# Tuning a minibinder against a phage tail assembly chaperone

The starting design is an 84-residue helical minibinder that sits with its second and third helices against a tail assembly chaperone protein from an unclassified Caudoviricetes phage. All structures and binding effects here are model predictions, not experimental findings.

Target (possibly one domain of the protein): MIINGKEITAKPIDFNATIELNDLGGDIYSFGTKPLAALRAYLAYCEGVSAEEAGQEIEAHIIGGGGLSDLSTAFMKACDDSAFFKAMITKAKTAEKKQAKNA

Starting binder: GELEEAEKKFKEAFKSLEEEQAEIMERNFDKFVEAMEKGNKDEAEGYLKILKIFLGMLALEIDDDKYVELFDGYLKFVANVKEQ

A model of the two together, with the target as the first chain:
Amino acid sequence: MIINGKEITAKPIDFNATIELNDLGGDIYSFGTKPLAALRAYLAYCEGVSAEEAGQEIEAHIIGGGGLSDLSTAFMKACDDSAFFKAMITKAKTAEKKQAKNA
Amino acid sequence: GELEEAEKKFKEAFKSLEEEQAEIMERNFDKFVEAMEKGNKDEAEGYLKILKIFLGMLALEIDDDKYVELFDGYLKFVANVKEQ
């Protein structure tokens, strides 16, 4: 994928990736409800930079006339290729029920 | 019937997406349909959750009219699974 004129290699999303993504602000259970935070975290993860630095790159990319299609496609493909991601998401109802029960 | 027509319309809406995004949506929707045909409600619900996440990503890029069309289709399938 190309962001802000820089070619970046998409990394797979396994268990360790989801831990790093969460530290970068991209919680696996919020990917669909906070898509910009997820994309920023994924970009930071792929480059090995801070979330703030990735956010500045996304901003510069968009201001320069770029779009998010390549980044979101790379992220969706990484999620779709991840047996771990799919296993975690398909079992998310247990986590949601536990949180609702504590209310 | 009505469900089969709704499935056709939902997949038709994928054609306006970027090619890889359309393939990802279609793959997961086909797995949802397979789970429904087997009567596996838990598996079907799982694929709907995956589709919902991808719809959230698509909302960043696609026209509002296209997003509403896709999300309306998604909600029909959620309701159908819960009635099973």

Binder helix 3 lays Ile50, Ile53, Phe54, Met57, Leu58 and Leu60 across a largely nonpolar target surface that includes Phe31, Pro35, Leu39, Met76 and Ile89. Helix 2 adds polar contacts with the target's Thr73, Asp80 and Lys86. Each design below mutates the working design, the best so far, and is compared with it.

## 1. Glu7Gly + Tyr67Phe

This pair gives a large predicted loss. Neither position, in binder helices 1 and 4, holds a steady target contact before or after, so direct contacts don't explain it. Glycine may destabilize the first helix.

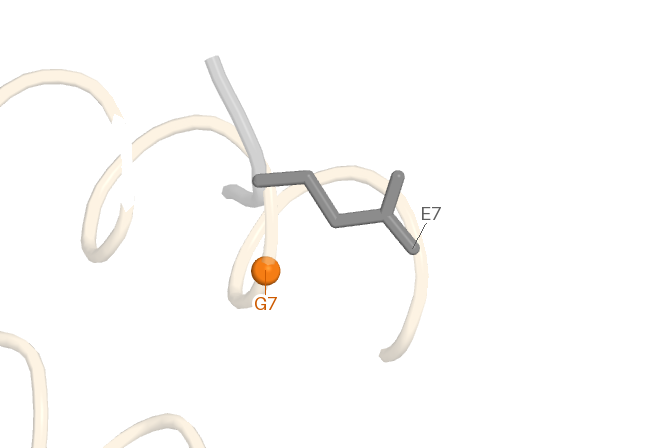
Glu7Gly, with no target residue near enough to draw; close-ups show old side chains in gray, new ones in orange and target residues in blue. Only one of the repeated predictions is pictured each time, with dashes for its possible hydrogen bonds; the text follows the consensus of the predictions, so the two can differ.

## 2. Asp42Pro + Gly56Ser

The modelled interface improves. Both sites lie in helix 3. Gly56 only grazes the target's Gly32 and Pro35, whereas serine rests against both and hydrogen-bonds to the Gly32 backbone. Pro42 gives up a salt bridge to target Lys93. A small hydroxyl finding exposed backbone plausibly drives the gain, though neither mutation is tested alone. Both enter the working design.

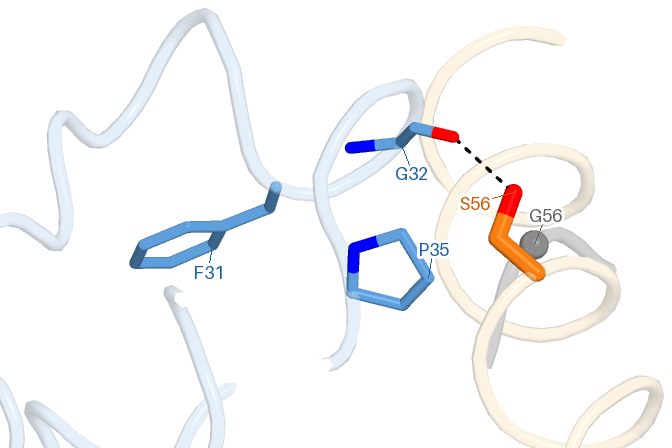
Gly56Ser with target Phe31, Gly32 and Pro35.

## 3. Gly46Leu + Lys49Val

These helix 3 mutations are predicted to be deleterious. Leu46 reaches target Lys86, but binder Asn28 loses its hydrogen bond to that residue. Val49 meets the target's Ile89 and Lys93 but cannot keep lysine's bond to the Ala92 backbone. Added nonpolar contact seems poor compensation here.

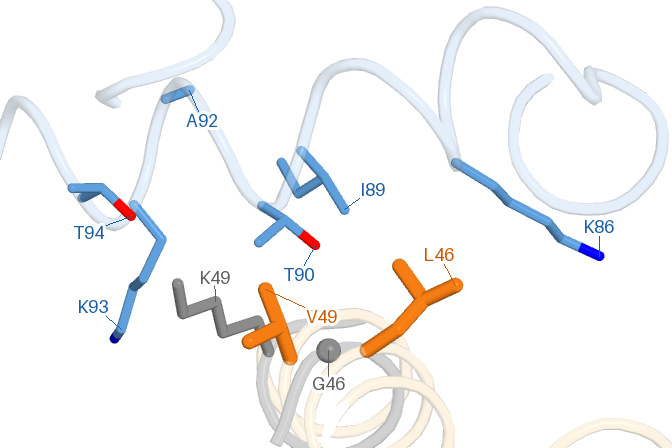
Lys49Val and Gly46Leu with target Lys86, Ile89, Thr90, Ala92, Lys93 and Thr94.

## 4. Phe54Met + Leu60Ile

The result is expected to be a weaker binder. Met54 keeps the target's Met76 and Asp80 but loses Cys79, suggesting that a flexible chain fills this spot less well than a ring. Ile60 retains leucine's partners and adds target Leu39, while neighboring Glu61 loses its hydrogen bond to target Ser72.

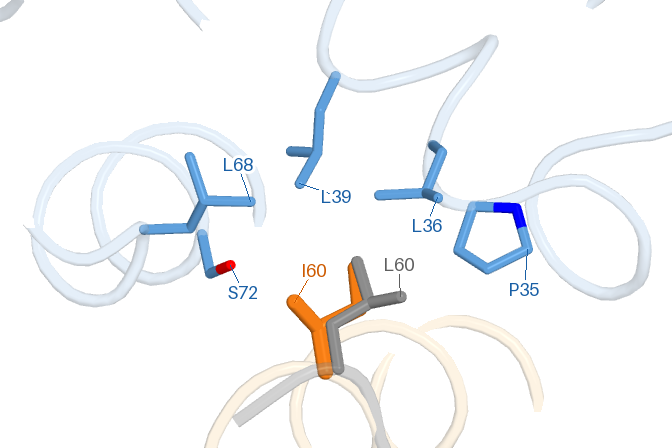
Leu60Ile with target Pro35, Leu36, Leu39, Leu68 and Ser72.

## 5. Glu20Asp + Lys52Ile

The modelled interface deteriorates sharply. In helix 2, the shorter Asp20 largely withdraws from target Thr73. In helix 3, Ile52 drops lysine's faint contact with target Gly32 and Thr33. Binder Lys49 also loses its backbone bond, but these modest changes don't clearly explain so large a loss.

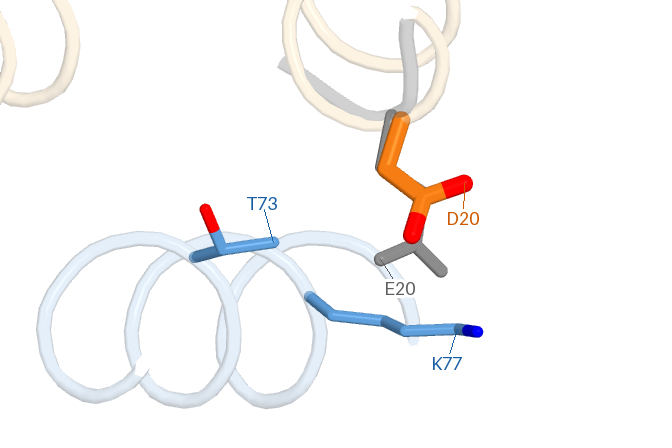
Glu20Asp with target Thr73 and Lys77.

## 6. Arg27Asn + Ile53Arg

A large predicted loss follows. Asn27, shorter and uncharged, forfeits helix 2's salt bridge to target Asp80. Arg53 still touches the target's Phe31 and Ile89 but loses Gly32 and Phe85, and it brings charge into a greasy patch. Either could be costly.

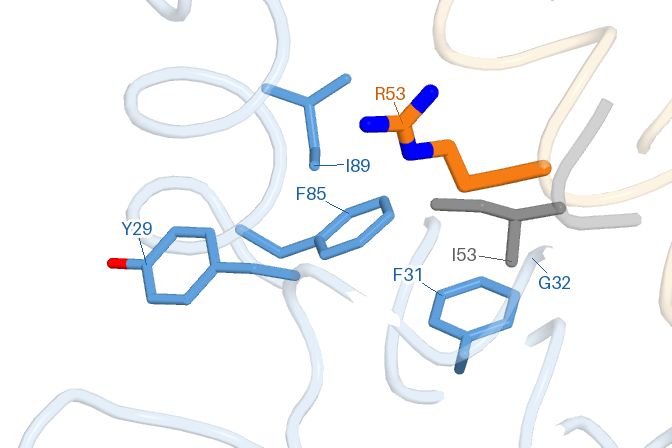
Ile53Arg with target Tyr29, Phe31, Gly32, Phe85 and Ile89.

## 7. Glu18Asp + Lys49Tyr

This design is expected to bind more weakly. Shortening loop residue Glu18 removes its hydrogen bond to target Ser69. Tyr49 trades the target's Ala92 backbone for that of Tyr29 and leans on Ile89 and Lys93. The new contacts apparently don't cover the losses.

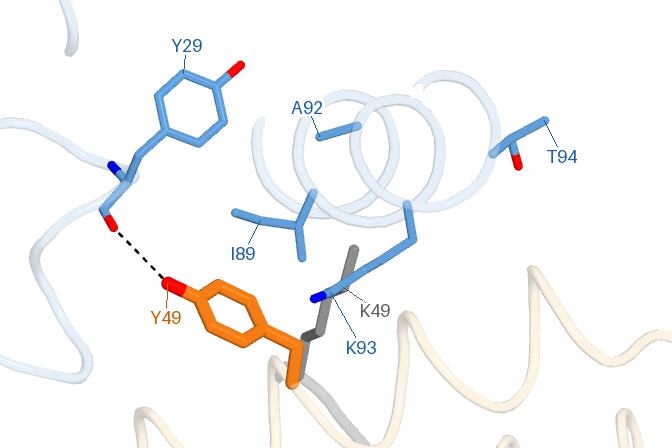
Lys49Tyr with target Tyr29, Ile89, Ala92, Lys93 and Thr94.

## 8. Asn28Tyr + Glu61Gln

The pair is predicted to be strongly deleterious. Tyr28 keeps a hydrogen bond to target Asp80 but loses the one to Lys86. On helix 3, Glu61 bonds to the target's Ser69 backbone and to Ser72, while Gln61 only brushes them. The carboxylate may be the better acceptor here, though tyrosine's bulk could also disturb the fit.

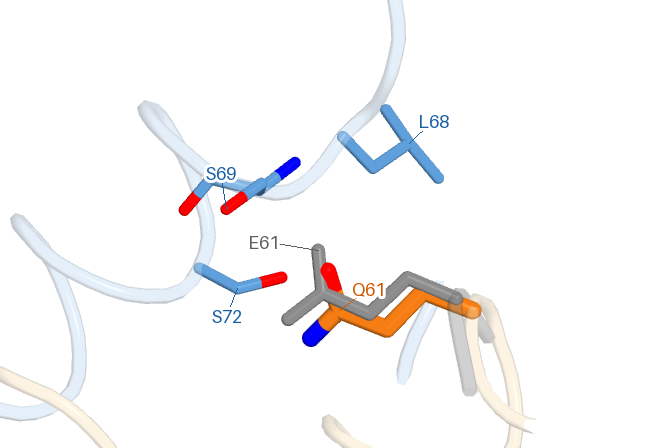
Glu61Gln with target Leu68, Ser69 and Ser72.

## 9. Asn28Lys + Pro42Ser

The modelled interface deteriorates. Lys28 forms a salt bridge with target Asp80 but no longer bonds to Lys86. Asparagine's amide both donates and accepts hydrogen bonds, which probably suits these oppositely charged partners better. Position 42 stays marginal to the interface.

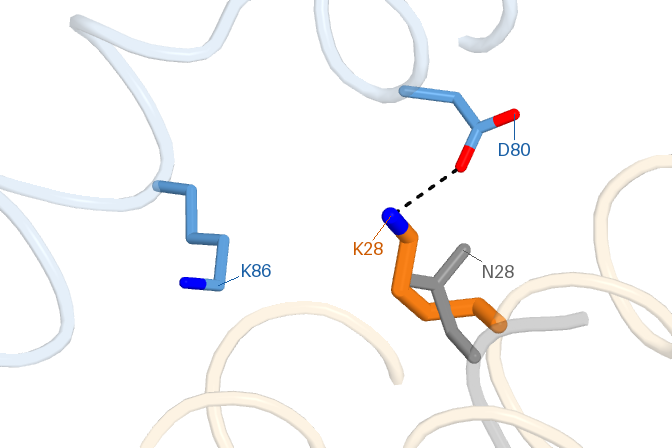
Asn28Lys with target Asp80 and Lys86.

## 10. Glu20Ala + Gly73Asn

This combination is predicted to be beneficial. Ala20 has little contact with target Thr73, and binder position 73, in helix 4, makes no steady contact with either side chain. Elsewhere, binder Ile50 gains target Thr90, and Lys52 bonds to the target's Gly32 backbone. The benefit may be indirect, perhaps through steadier helices. Since Asp20 also withdraws from Thr73, that withdrawal alone is unlikely to explain design 5. Both mutations join the working design.

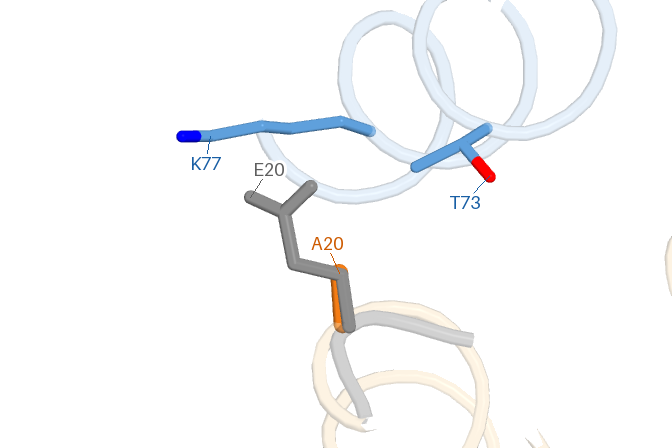
Glu20Ala with target Thr73 and Lys77.

## 11. Lys49Gln + Met57Leu

A much weaker binder is expected. Gln49 loses the bond to the target's Ala92 backbone, lying against Ile89 and Lys93 instead, and the newly gained Ile50 and Lys52 contacts vanish. Leu57 keeps methionine's target partners, Pro35, Leu39, Phe75 and Met76, so any cost of its branched shape isn't apparent from the contacts.

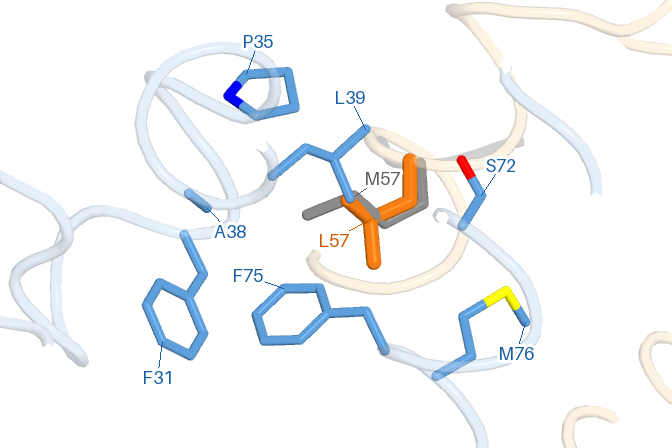
Met57Leu with target Phe31, Pro35, Ala38, Leu39, Ser72, Phe75 and Met76.

## 12. Lys49Gln + Glu61Leu

The predicted loss is large. Gln49 behaves as before, making it a shared suspect. Leu61 stays against target Leu68 and Ser69 but cannot make the hydrogen bonds that Glu61 now forms with the Leu68 backbone and Ser72.

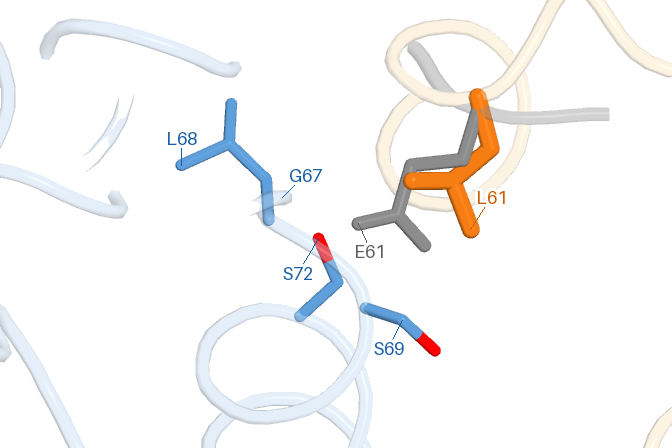
Glu61Leu with target Gly67, Leu68, Ser69 and Ser72.

## 13. Leu60Lys + Glu61Asp

The modelled interface deteriorates severely, and the binder can no longer be placed reliably. New contacts are therefore unknown. Presumably lysine is unwelcome where leucine meets the target's Pro35, Leu36 and Leu68, and aspartate may be too short for glutamate's bonds.

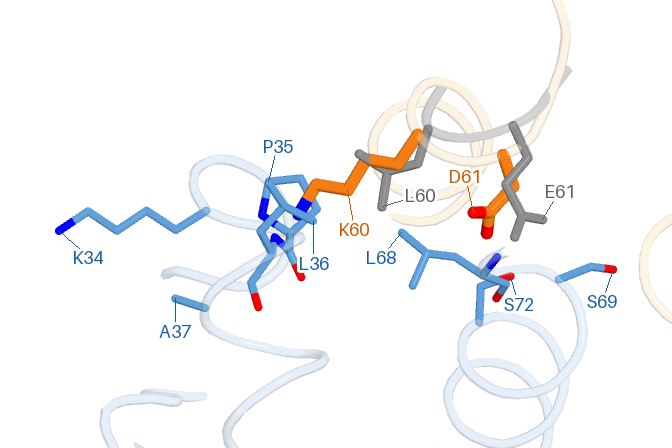
Leu60Lys and Glu61Asp, laid onto the earlier design's pose, with target Lys34, Pro35, Leu36, Ala37, Leu68, Ser69 and Ser72.

## 14. Arg27Asn + Phe54Leu

These mutations are predicted to be highly deleterious. Asn27 again loses the salt bridge to target Asp80. Leu54 retains only target Met76, letting go of Cys79 and Asp80. Both loosen the hold around Asp80, a likely reason for the loss.

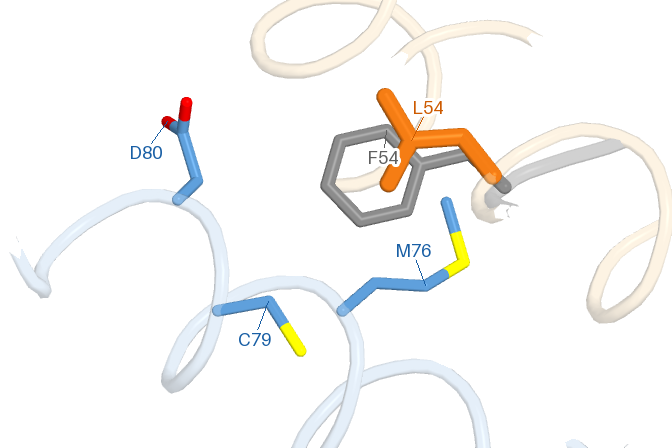
Phe54Leu with target Met76, Cys79 and Asp80.

## 15. Ile50Tyr + Phe71Tyr

The outcome is a predicted loss. Tyr50 keeps isoleucine's target partners, adds Phe85 and hydrogen-bonds to the backbone of Cys79 and Asp80. However, binder Asn28 loses its bond to target Lys86, and Phe54 loses target Asp80, so the ring may crowd its neighbors. Position 71, in helix 4, has no steady target contact but could affect the fold.

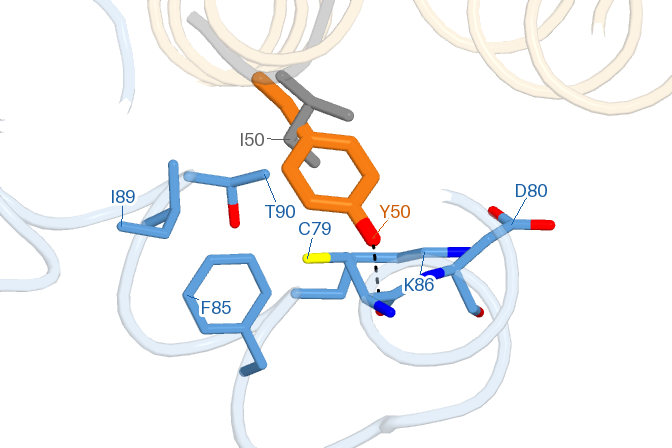
Ile50Tyr with target Cys79, Asp80, Phe85, Lys86, Ile89 and Thr90.

## 16. Ser56Gly + Leu58Glu

Predicted binding falls steeply, with no trustworthy placement of the binder. Glycine removes the hydroxyl that meets target Gly32, and glutamate puts charge where leucine touches target Met76. The starting design docks with Gly56, so Glu58 is the likelier cause.

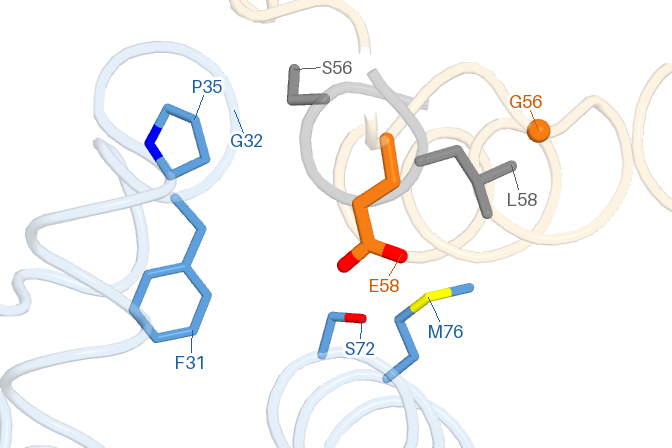
Ser56Gly and Leu58Glu, laid onto the earlier design's pose, with target Phe31, Gly32, Pro35, Ser72 and Met76.

## What this target wants

Design 10 is the best overall, carrying Glu20Ala + Asp42Pro + Gly56Ser + Gly73Asn. Its interface is confidently modelled, and it is expected to be a stronger binder than the start.

Final binder: GELEEAEKKFKEAFKSLEEAQAEIMERNFDKFVEAMEKGNKPEAEGYLKILKIFLSMLALEIDDDKYVELFDNYLKFVANVKEQ

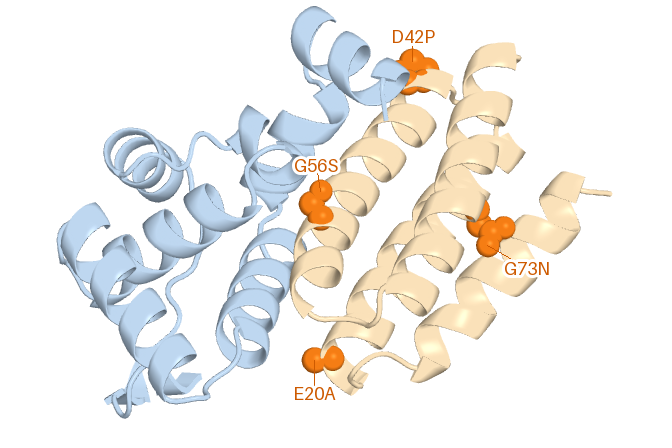
The final complex, with the target pale blue, the binder pale orange and side chains that differ from the start as orange spheres.

Because mutations come in pairs, individual preferences are inferences. The predictions favor a nonpolar face on binder helix 3: aliphatic Ile50 and Ile53 by target Ile89, aromatic Phe54 over target Met76 and Cys79, and Met57, Leu58 and Leu60 along the surface formed by the target's Met76, Pro35 and Leu36.

Around that face, they favor polar binder side chains with the right reach. Arg27 pairs with target Asp80, and Asn28 bridges target Asp80 and Lys86. Lys49 reaches the target's Ala92 backbone, small Ser56 its Gly32 backbone, and Glu61 its Leu68 backbone and Ser72.

They argue against putting charge on the nonpolar face, replacing the Phe54 ring, or trading these polar bonds for extra bulk.